Side-chain replacements in a minibinder against beta-hydroxyacyl-ACP dehydratase

The target is a beta-hydroxyacyl-ACP dehydratase from Planctomycetota.

Target sequence: MRFALVDAVLERSADRIVTIKQVSLAEEYLQDHFPTFPVLPGVFMLEAMVQAARELTRTPEHPRPVLGQVRALKYGHFVKPGDVLRVEIELVARPGEGEADCKARALVLTPERLASGASGAGPASPPPVAASGRFLLRPPRPLHD

Starting binder sequence: SLVRGFYRAYRLMRDAMEDFRNLLGEGWKMVLNEFRDWFLIYFEEEEDKRRVSELFERLYKGEVSKDEFFRELRRLFEESIRRRQ

Backbone model:
Amino acid sequence: MRFALVDAVLERSADRIVTIKQVSLAEEYLQDHFPTFPVLPGVFMLEAMVQAARELTRTPEHPRPVLGQVRALKYGHFVKPGDVLRVEIELVARPGEGEADCKARALVLTPERLASGASGAGPASPPPVAASGRFLLRPPRPLHD
Amino acid sequence: SLVRGFYRAYRLMRDAMEDFRNLLGEGWKMVLNEFRDWFLIYFEEEEDKRRVSELFERLYKGEVSKDEFFRELRRLFEESIRRRQ
Repeated sequence: MRFALVDAVLERSADRIVTIKQVSLAEEYLQDHFPTFPVLPGVFMLEAMVQAARELTRTPEHPRPVLGQVRALKYGHFVKPGDVLRVEIELVARPGEGEADCKARALVLTPERLASGASGAGPASPPPVAASGRFLLRPPRPLHD
Repeated sequence: SLVRGFYRAYRLMRDAMEDFRNLLGEGWKMVLNEFRDWFLIYFEEEEDKRRVSELFERLYKGEVSKDEFFRELRRLFEESIRRRQ
């Protein structure tokens, strides 16, 4: 595996997956950016959503769907080292062979919020949204055109 | 550390491009713009930033292959570092 932005799967059903990625100072791609840009780039949040959606939607016939169309993508709250990115994917439809229409959100779990959840108090308010989107996964282009 | 950071970003983009290989149009432009903004961090001179931006535009337009793009991006960075020394 060349690149992994799924540290754990917290929930999984036929049409939904929830994953997390811990954003740490030890992440190779962030080590040199923290003095200048202390936030996770949006394109890596998109890639985390794609990896989570692949886990949910891949089939034996199409084991590695990739991003084929982005219909909406919005970035919001910044994600910093120490945060956990919670990615929620919902499979909306399968419009064609090997295709998967997905809704996605990425939520920011700060260290403070994670500590509060460990106490069993439950969340008082929803976590901030770092990114949300709607996109289509489909098979990679064939080797023959 | 600047050199190390560049090559880490370079490697990450090259690997991530497999997941974006089917993108076209506005989605492709969006992804490329985000990578461009990331890579501009590694260049100090405005002329170098302009050349990097032009290189990303050529990739978007299909005027260079992915292999040619990554080779030229690396070349631009290495040349910029030599000028700083």

All structures and outcomes here are computed predictions about the binding interface, not measurements.

Trial 1. The starting binder's Asp15, in its first helix, rests against target Arg2. What happens to binding with glutamate in place of Asp15? Prediction: It likely goes down. The variant has no reliable modelled pose, so contacts cannot explain the loss, though the longer acid may fit this spot poorly. Asp15 stays.

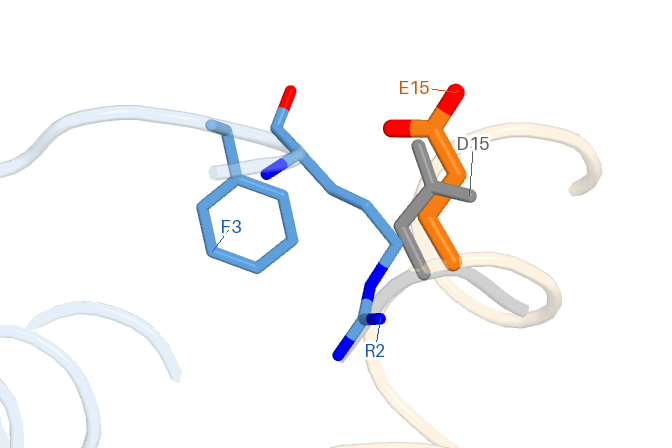
Glutamate (orange) in place of binder Asp15 (gray), with target Arg2 and Phe3 (blue). Throughout, dashed lines are the polar contacts of just the one model drawn; the discussion ignores those that don't recur across predictions.

Trial 2. Binder Phe20, in the first helix, lies against target Val43, Leu46, Glu47 and Leu67. Would tryptophan in place of Phe20 be a gain or a loss for binding? Prediction: A loss. No dependable pose emerges. This largely nonpolar patch may lack room for a double ring, and Phe20 is kept.

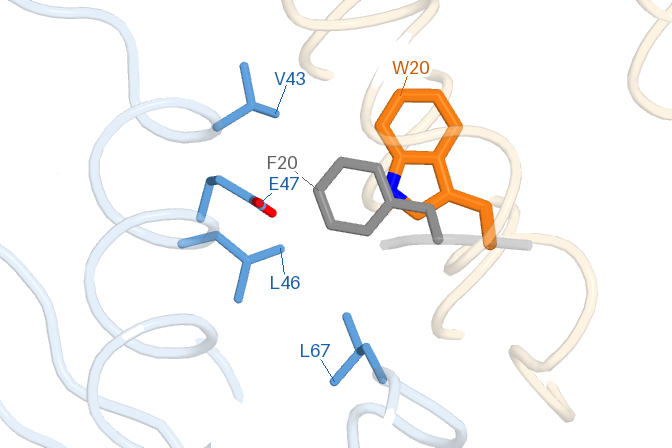
Tryptophan in place of binder Phe20, with target Val43, Leu46, Glu47 and Leu67.

Trial 3. Binder Arg4, early in the first helix, only grazes target Asp32. Is the variant with lysine in place of Arg4 a stronger binder than the best design so far? Prediction: No, equivalent. Lysine brushes target Glu28 instead. Trading one loosely engaged positive side chain for another probably changes little, and Arg4 remains.

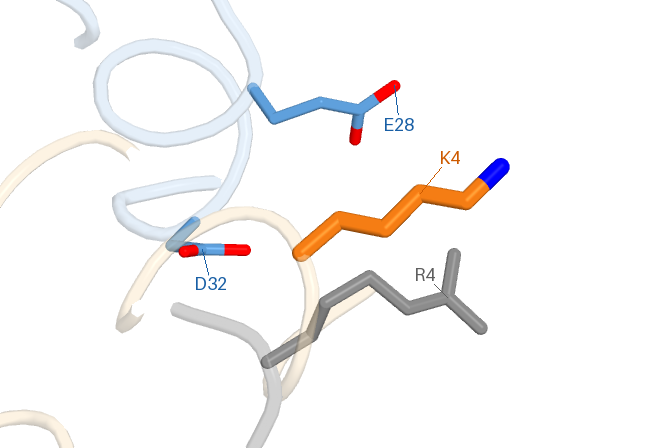
Lysine in place of binder Arg4, with target Glu28 and Asp32.

Trial 4. Binder Arg8, a helical turn along, has no lasting contact with the target. Would ordering phenylalanine in place of Arg8 give a better binder? Prediction: Yes, a better binder. The ring settles against target Tyr29 and Phe44, probably covering an aromatic surface that arginine leaves unused. Binder Arg4 also gains a salt bridge to target Glu28, while binder Arg11 and Leu23 reach target Phe3 and Gln69, respectively. Phe8 is carried forward.

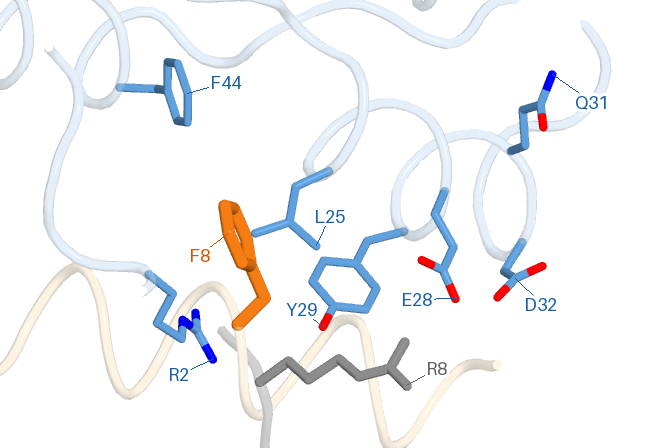
Phenylalanine in place of binder Arg8, with target residues including Glu28, Tyr29 and Phe44.

Trial 5. Binder Asp19, in the first helix, forms a salt bridge with target Arg54 and a backbone-to-backbone hydrogen bond with target Leu67. It also touches the target's Val50 and like-charged Glu47. What happens to binding with glycine in place of Asp19? Prediction: It likely goes down sharply. The variant cannot be placed with confidence. Glycine removes the charged side chain and tends to loosen helices, and either could contribute. Asp19 stays.

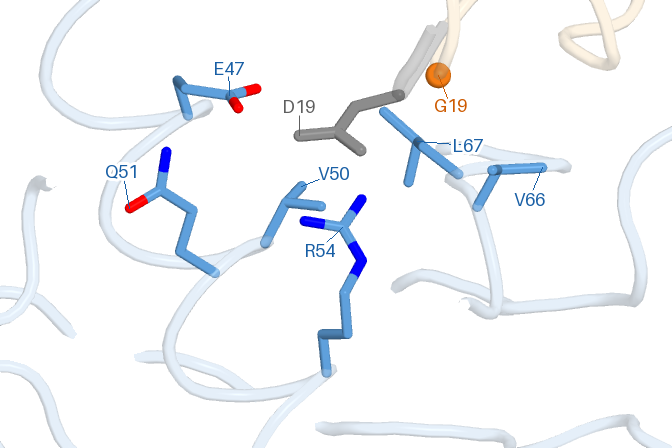
Glycine in place of binder Asp19, with target residues including Glu47, Val50, Arg54 and Leu67.

Trial 6. Binder Gly27, in the second helix, makes no consistent target contact. Would aspartate in place of Gly27 be a gain or a loss for binding? Prediction: A gain. Aspartate sits against target Val70 and hydrogen-bonds to its backbone. This added anchor seems to outweigh the loss of packing between binder Tyr42 and target His33. Asp27 joins Phe8 in the best design so far.

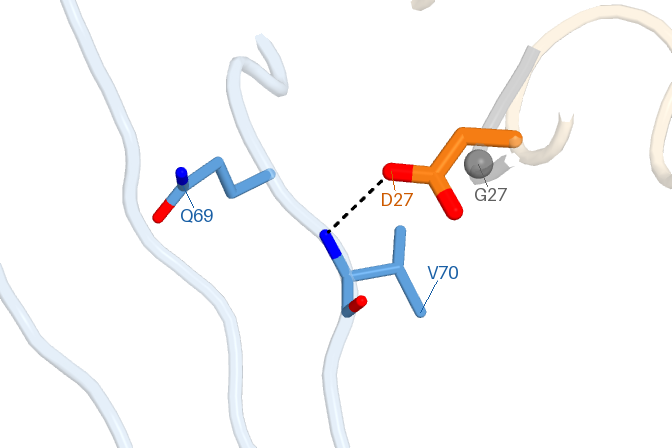
Aspartate in place of binder Gly27, with target Gln69 and Val70.

Trial 7. Binder Leu23, in the loop between the first two helices, leans on a target strand at Leu67 and Gly68. Does glutamine in place of Leu23 make a stronger binder than the best design so far? Prediction: No, much weaker. There is no trustworthy pose to inspect, but a polar amide is plausibly a poor substitute for leucine's nonpolar cover of the strand. Leu23 is retained.

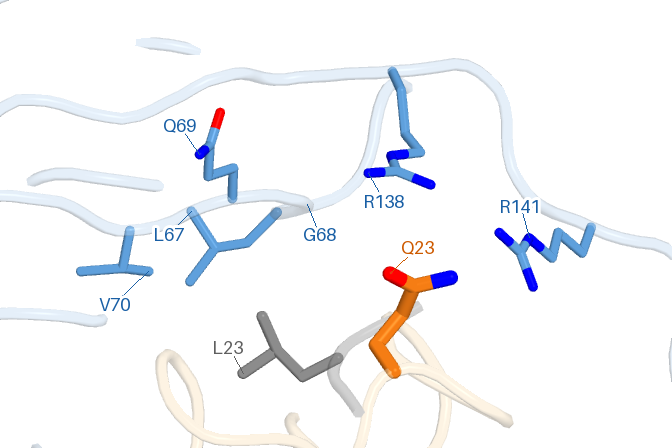
Glutamine in place of binder Leu23, with target residues including Leu67, Gly68 and Gln69.

Trial 8. Binder Asp19 now has salt bridges to target Arg54 and Arg64, alongside its contacts with target Glu47, Val50 and Leu67. Would ordering glutamate in place of Asp19 give a better binder? Prediction: No, a far worse binder. Its pose is uncertain. Since the charge is unchanged, the result suggests that side-chain length matters here. Asp19 is kept.

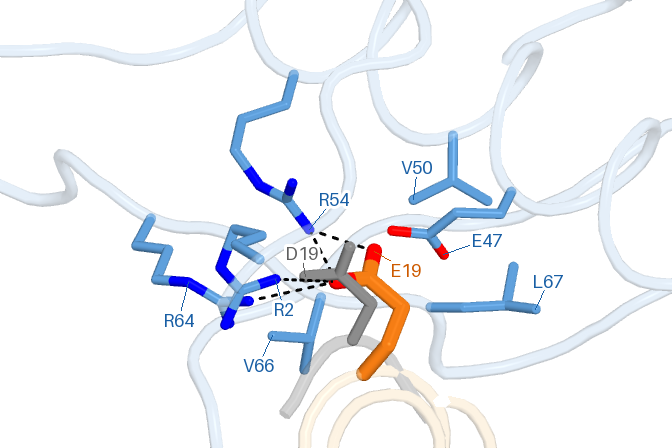
Glutamate in place of binder Asp19, with target residues including Glu47, Arg54 and Arg64.

Trial 9. Binder Leu12, midway along the first helix, touches target Phe3 and Phe44. What happens to binding with phenylalanine in place of Leu12? Prediction: It likely goes up substantially. The ring keeps both partners and adds target Leu5, Val43 and Glu47, apparently filling a hollow that leucine only partly occupies. The gain comes even though binder Phe8, Ala16 and Phe20 lose their packing against target Phe44, Glu47 and Val43, respectively. Phe12 is carried forward.

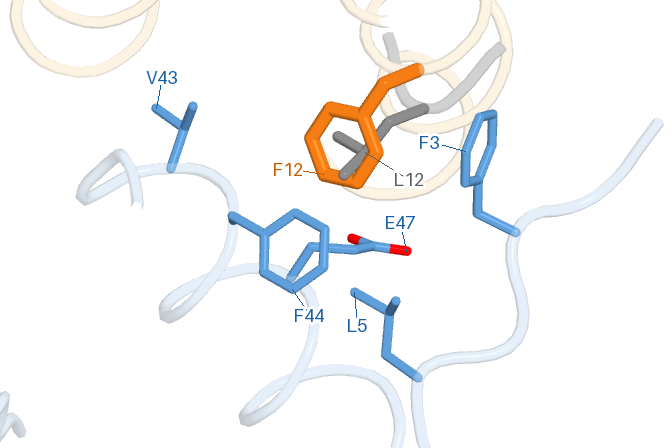
Phenylalanine in place of binder Leu12, with target Phe3, Leu5, Val43, Phe44 and Glu47.

Trial 10. Binder Glu18, in the first helix, just skims target Arg2, Arg64 and Val66. Would leucine in place of Glu18 be a gain or a loss for binding? Prediction: A large loss. Leucine meets target Leu67, while the backbone of binder Asn22 loses its hydrogen bond to target Arg141. The change of partners suggests a shifted binder, and removing an acid near two arginines may also cost attraction. Glu18 stays.

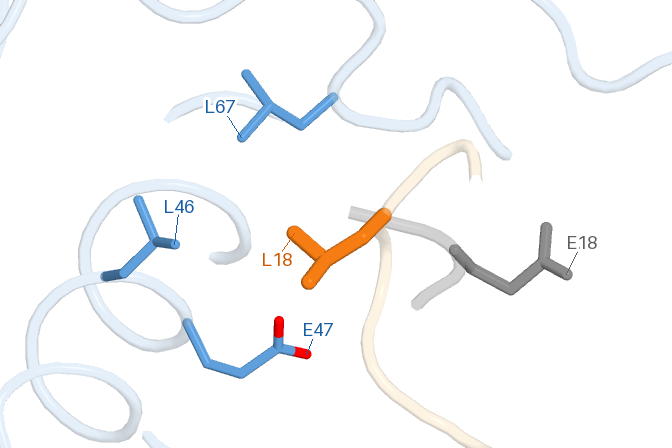
Leucine in place of binder Glu18, with the old binder laid onto the new pose beside target Leu46, Glu47 and Leu67.

Trial 11. Binder Arg11, in the first helix, rests on target Phe3. Is the variant with tyrosine in place of Arg11 a stronger binder than the best design so far? Prediction: No, equivalent. Tyrosine rests on the same ring, which either side chain seems able to cover. Binder Phe8 and Ala16 regain target Phe44 and Glu47, and binder Asn22 trades its backbone's hydrogen bond to target Arg141 for one from its side chain, with no net benefit. Arg11 remains.

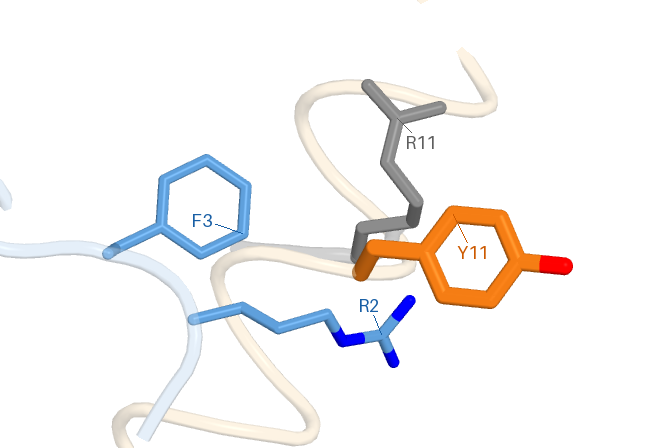
Tyrosine in place of binder Arg11, with target Arg2 and Phe3.

Trial 12. Leu24, in the binder's loop, makes only glancing contact with target Arg141. Would ordering glutamate in place of Leu24 give a better binder? Prediction: No, an equivalent binder. Glutamate forms a salt bridge with that arginine, but the attraction may only repay the cost of drawing both charges away from water. Leu24 is kept.

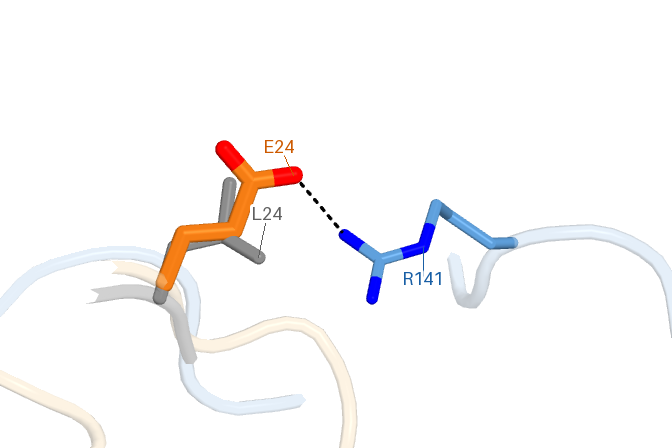
Glutamate in place of binder Leu24, with target Arg141.

Trial 13. With Phe12 in the binder, its Asp19 pairs with target Arg2, Arg54 and Arg64 and still contacts target Glu47, Val50 and Leu67. What happens to binding with glutamate in place of Asp19 in this setting? Prediction: It likely goes down. Glutamate stays against target Glu47 and Val50, but keeps only the Arg54 salt bridge and loses the backbone bond to Leu67. Binder Asp15 reaches target Met1, while binder Phe20 leaves target Glu47 and the backbone of binder Asn22 releases target Arg141. The extra length probably pushes the network out of alignment. Asp19 stays.

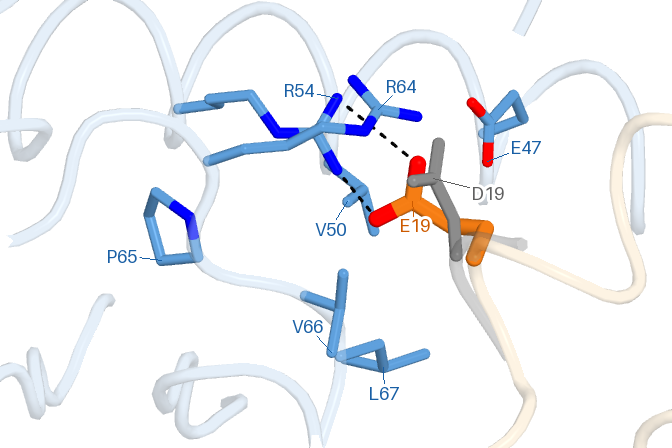
Glutamate in place of binder Asp19, with target residues including Val50, Arg54, Arg64 and Leu67.

Trial 14. Besides pairing with those arginines, binder Asp19 lies close to the negative charge of target Glu47. Would asparagine in place of Asp19 be a gain or a loss for binding? Prediction: A loss. The neutral amide preserves the packing and the backbone bond, and it hydrogen-bonds to target Glu47 and Arg54. Binder Arg4 and Ala16 also pick up target Tyr29 and Glu47. The salt bridges are gone, however, and they appear to be worth more than relief from the repulsion. Asp19 is retained.

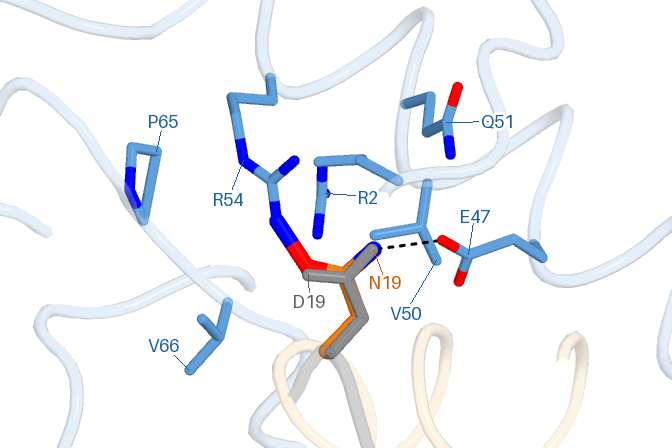
Asparagine in place of binder Asp19, with target residues including Arg2, Glu47, Val50 and Arg54.

Trial 15. Binder Phe20 now sits against target Leu46, Glu47 and Leu67. Does isoleucine in place of Phe20 make a stronger binder than the best design so far? Prediction: No, weaker. Isoleucine merely brushes target Leu67, and the backbone of binder Asn22 loses its bond to target Arg141. Although nonpolar, the shorter, branched side chain seems to lack the ring's reach. Phe20 stays.

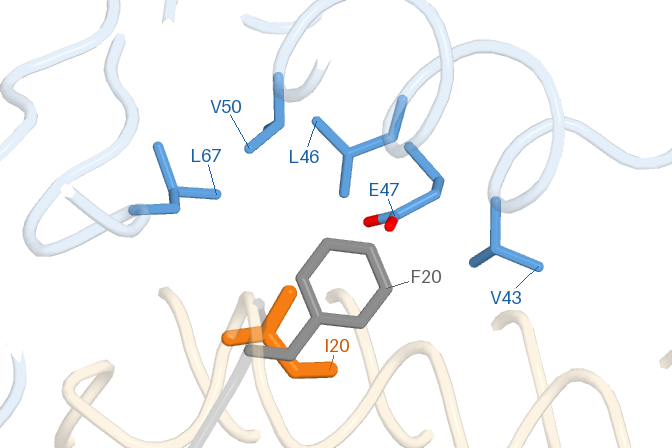
Isoleucine in place of binder Phe20, with target residues including Leu46, Glu47 and Leu67.

Trial 16. Binder Asp19 touches nonpolar target Val50 as well as its charged neighbours. Would ordering phenylalanine in place of Asp19 give a better binder? Prediction: No, a much worse binder. No convincing pose is found. A bulky, uncharged ring cannot form the salt bridges and probably crowds the site. Asp19 remains.

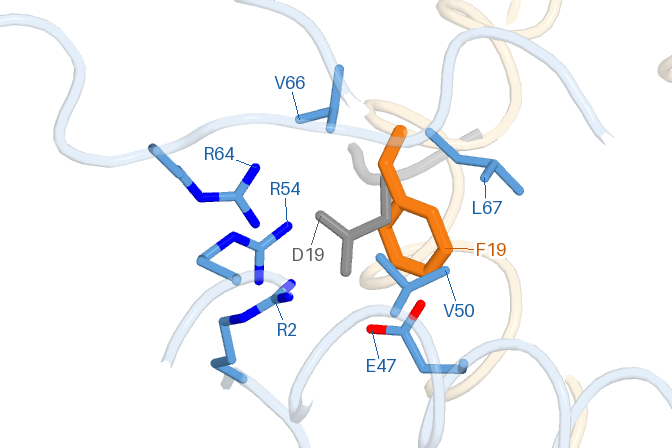
Phenylalanine in place of binder Asp19, with the variant laid onto the earlier design's pose near target Arg2, Val50, Arg54 and Arg64.

Trial 17. Binder Asp27 lies against target Val70 and hydrogen-bonds to its backbone. What happens to binding with lysine in place of Asp27? Prediction: It likely goes down. Lysine still touches the valine but makes no hydrogen bond, and the backbone of binder Asn22 loses its bond to target Arg141. Neither lysine nor glycine offers a side-chain hydrogen-bond acceptor, which may explain aspartate's advantage over both. Asp27 is kept.

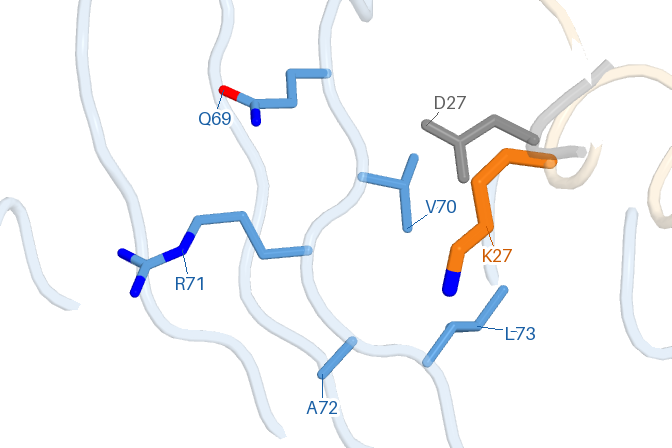
Lysine in place of binder Asp27, with target residues including Gln69, Val70 and Arg71.

Trial 18. The ring of binder Phe20 spans target Leu46 and Leu67 and also meets polar target Glu47. Would asparagine in place of Phe20 be a gain or a loss for binding? Prediction: A large loss. Asparagine scarcely reaches target Leu67. Binder Asp19 comes away from target Val50, and hydrogen bonds are lost from the backbone of binder Asn22 to target Arg141 and from binder Glu34 to the backbone of target Val43. Being both small and polar probably makes asparagine a poorer fit than isoleucine. Phe20 stays.

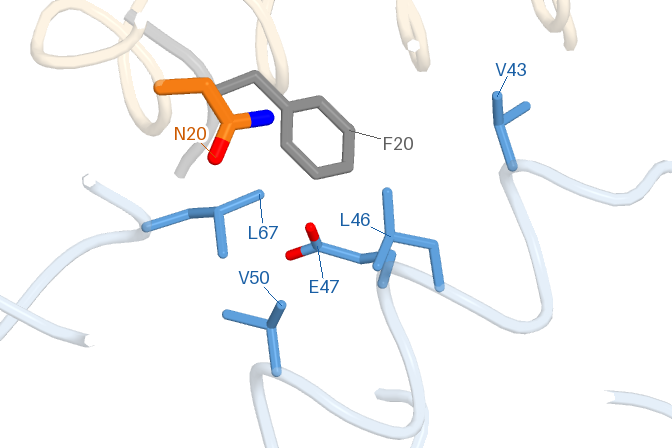
Asparagine in place of binder Phe20, with target Val43, Leu46, Glu47, Val50 and Leu67.

The best design overall has phenylalanine in place of Arg8, phenylalanine in place of Leu12 and aspartate in place of Gly27. It is predicted to bind far better than the starting design, with a confidently modelled interface.

Final binder sequence: SLVRGFYFAYRFMRDAMEDFRNLLGEDWKMVLNEFRDWFLIYFEEEEDKRRVSELFERLYKGEVSKDEFFRELRRLFEESIRRRQ

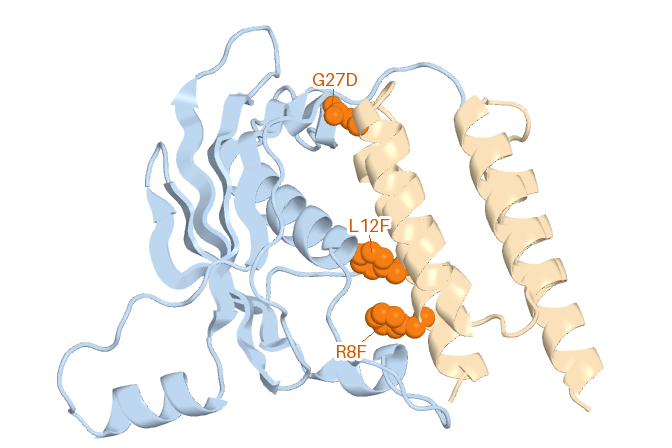
The whole final complex, with the target pale blue, the binder pale orange and the side chains that differ from the start as orange spheres.

Against this target, the predictions favor phenylalanine at binder positions 8 and 12, covering the surface around target Phe3, Tyr29 and Phe44. They favor phenylalanine at binder position 20 and leucine at 23, both against target Leu67. They also favor two short acids: binder Asp19 among target Arg2, Arg54 and Arg64, and binder Asp27 at the backbone of target Val70. Binder Asn22, Glu34 and Trp38 add modelled contacts, though no trial tests them directly.

The replacements tried at binder positions 4, 11 and 24 bring no predicted gain, even where a salt bridge forms. The predictions argue against lengthening binder Asp15, putting leucine at 18, changing the size or charge of Asp19, using a larger or smaller side chain at 20, making 23 polar or reversing the charge at 27.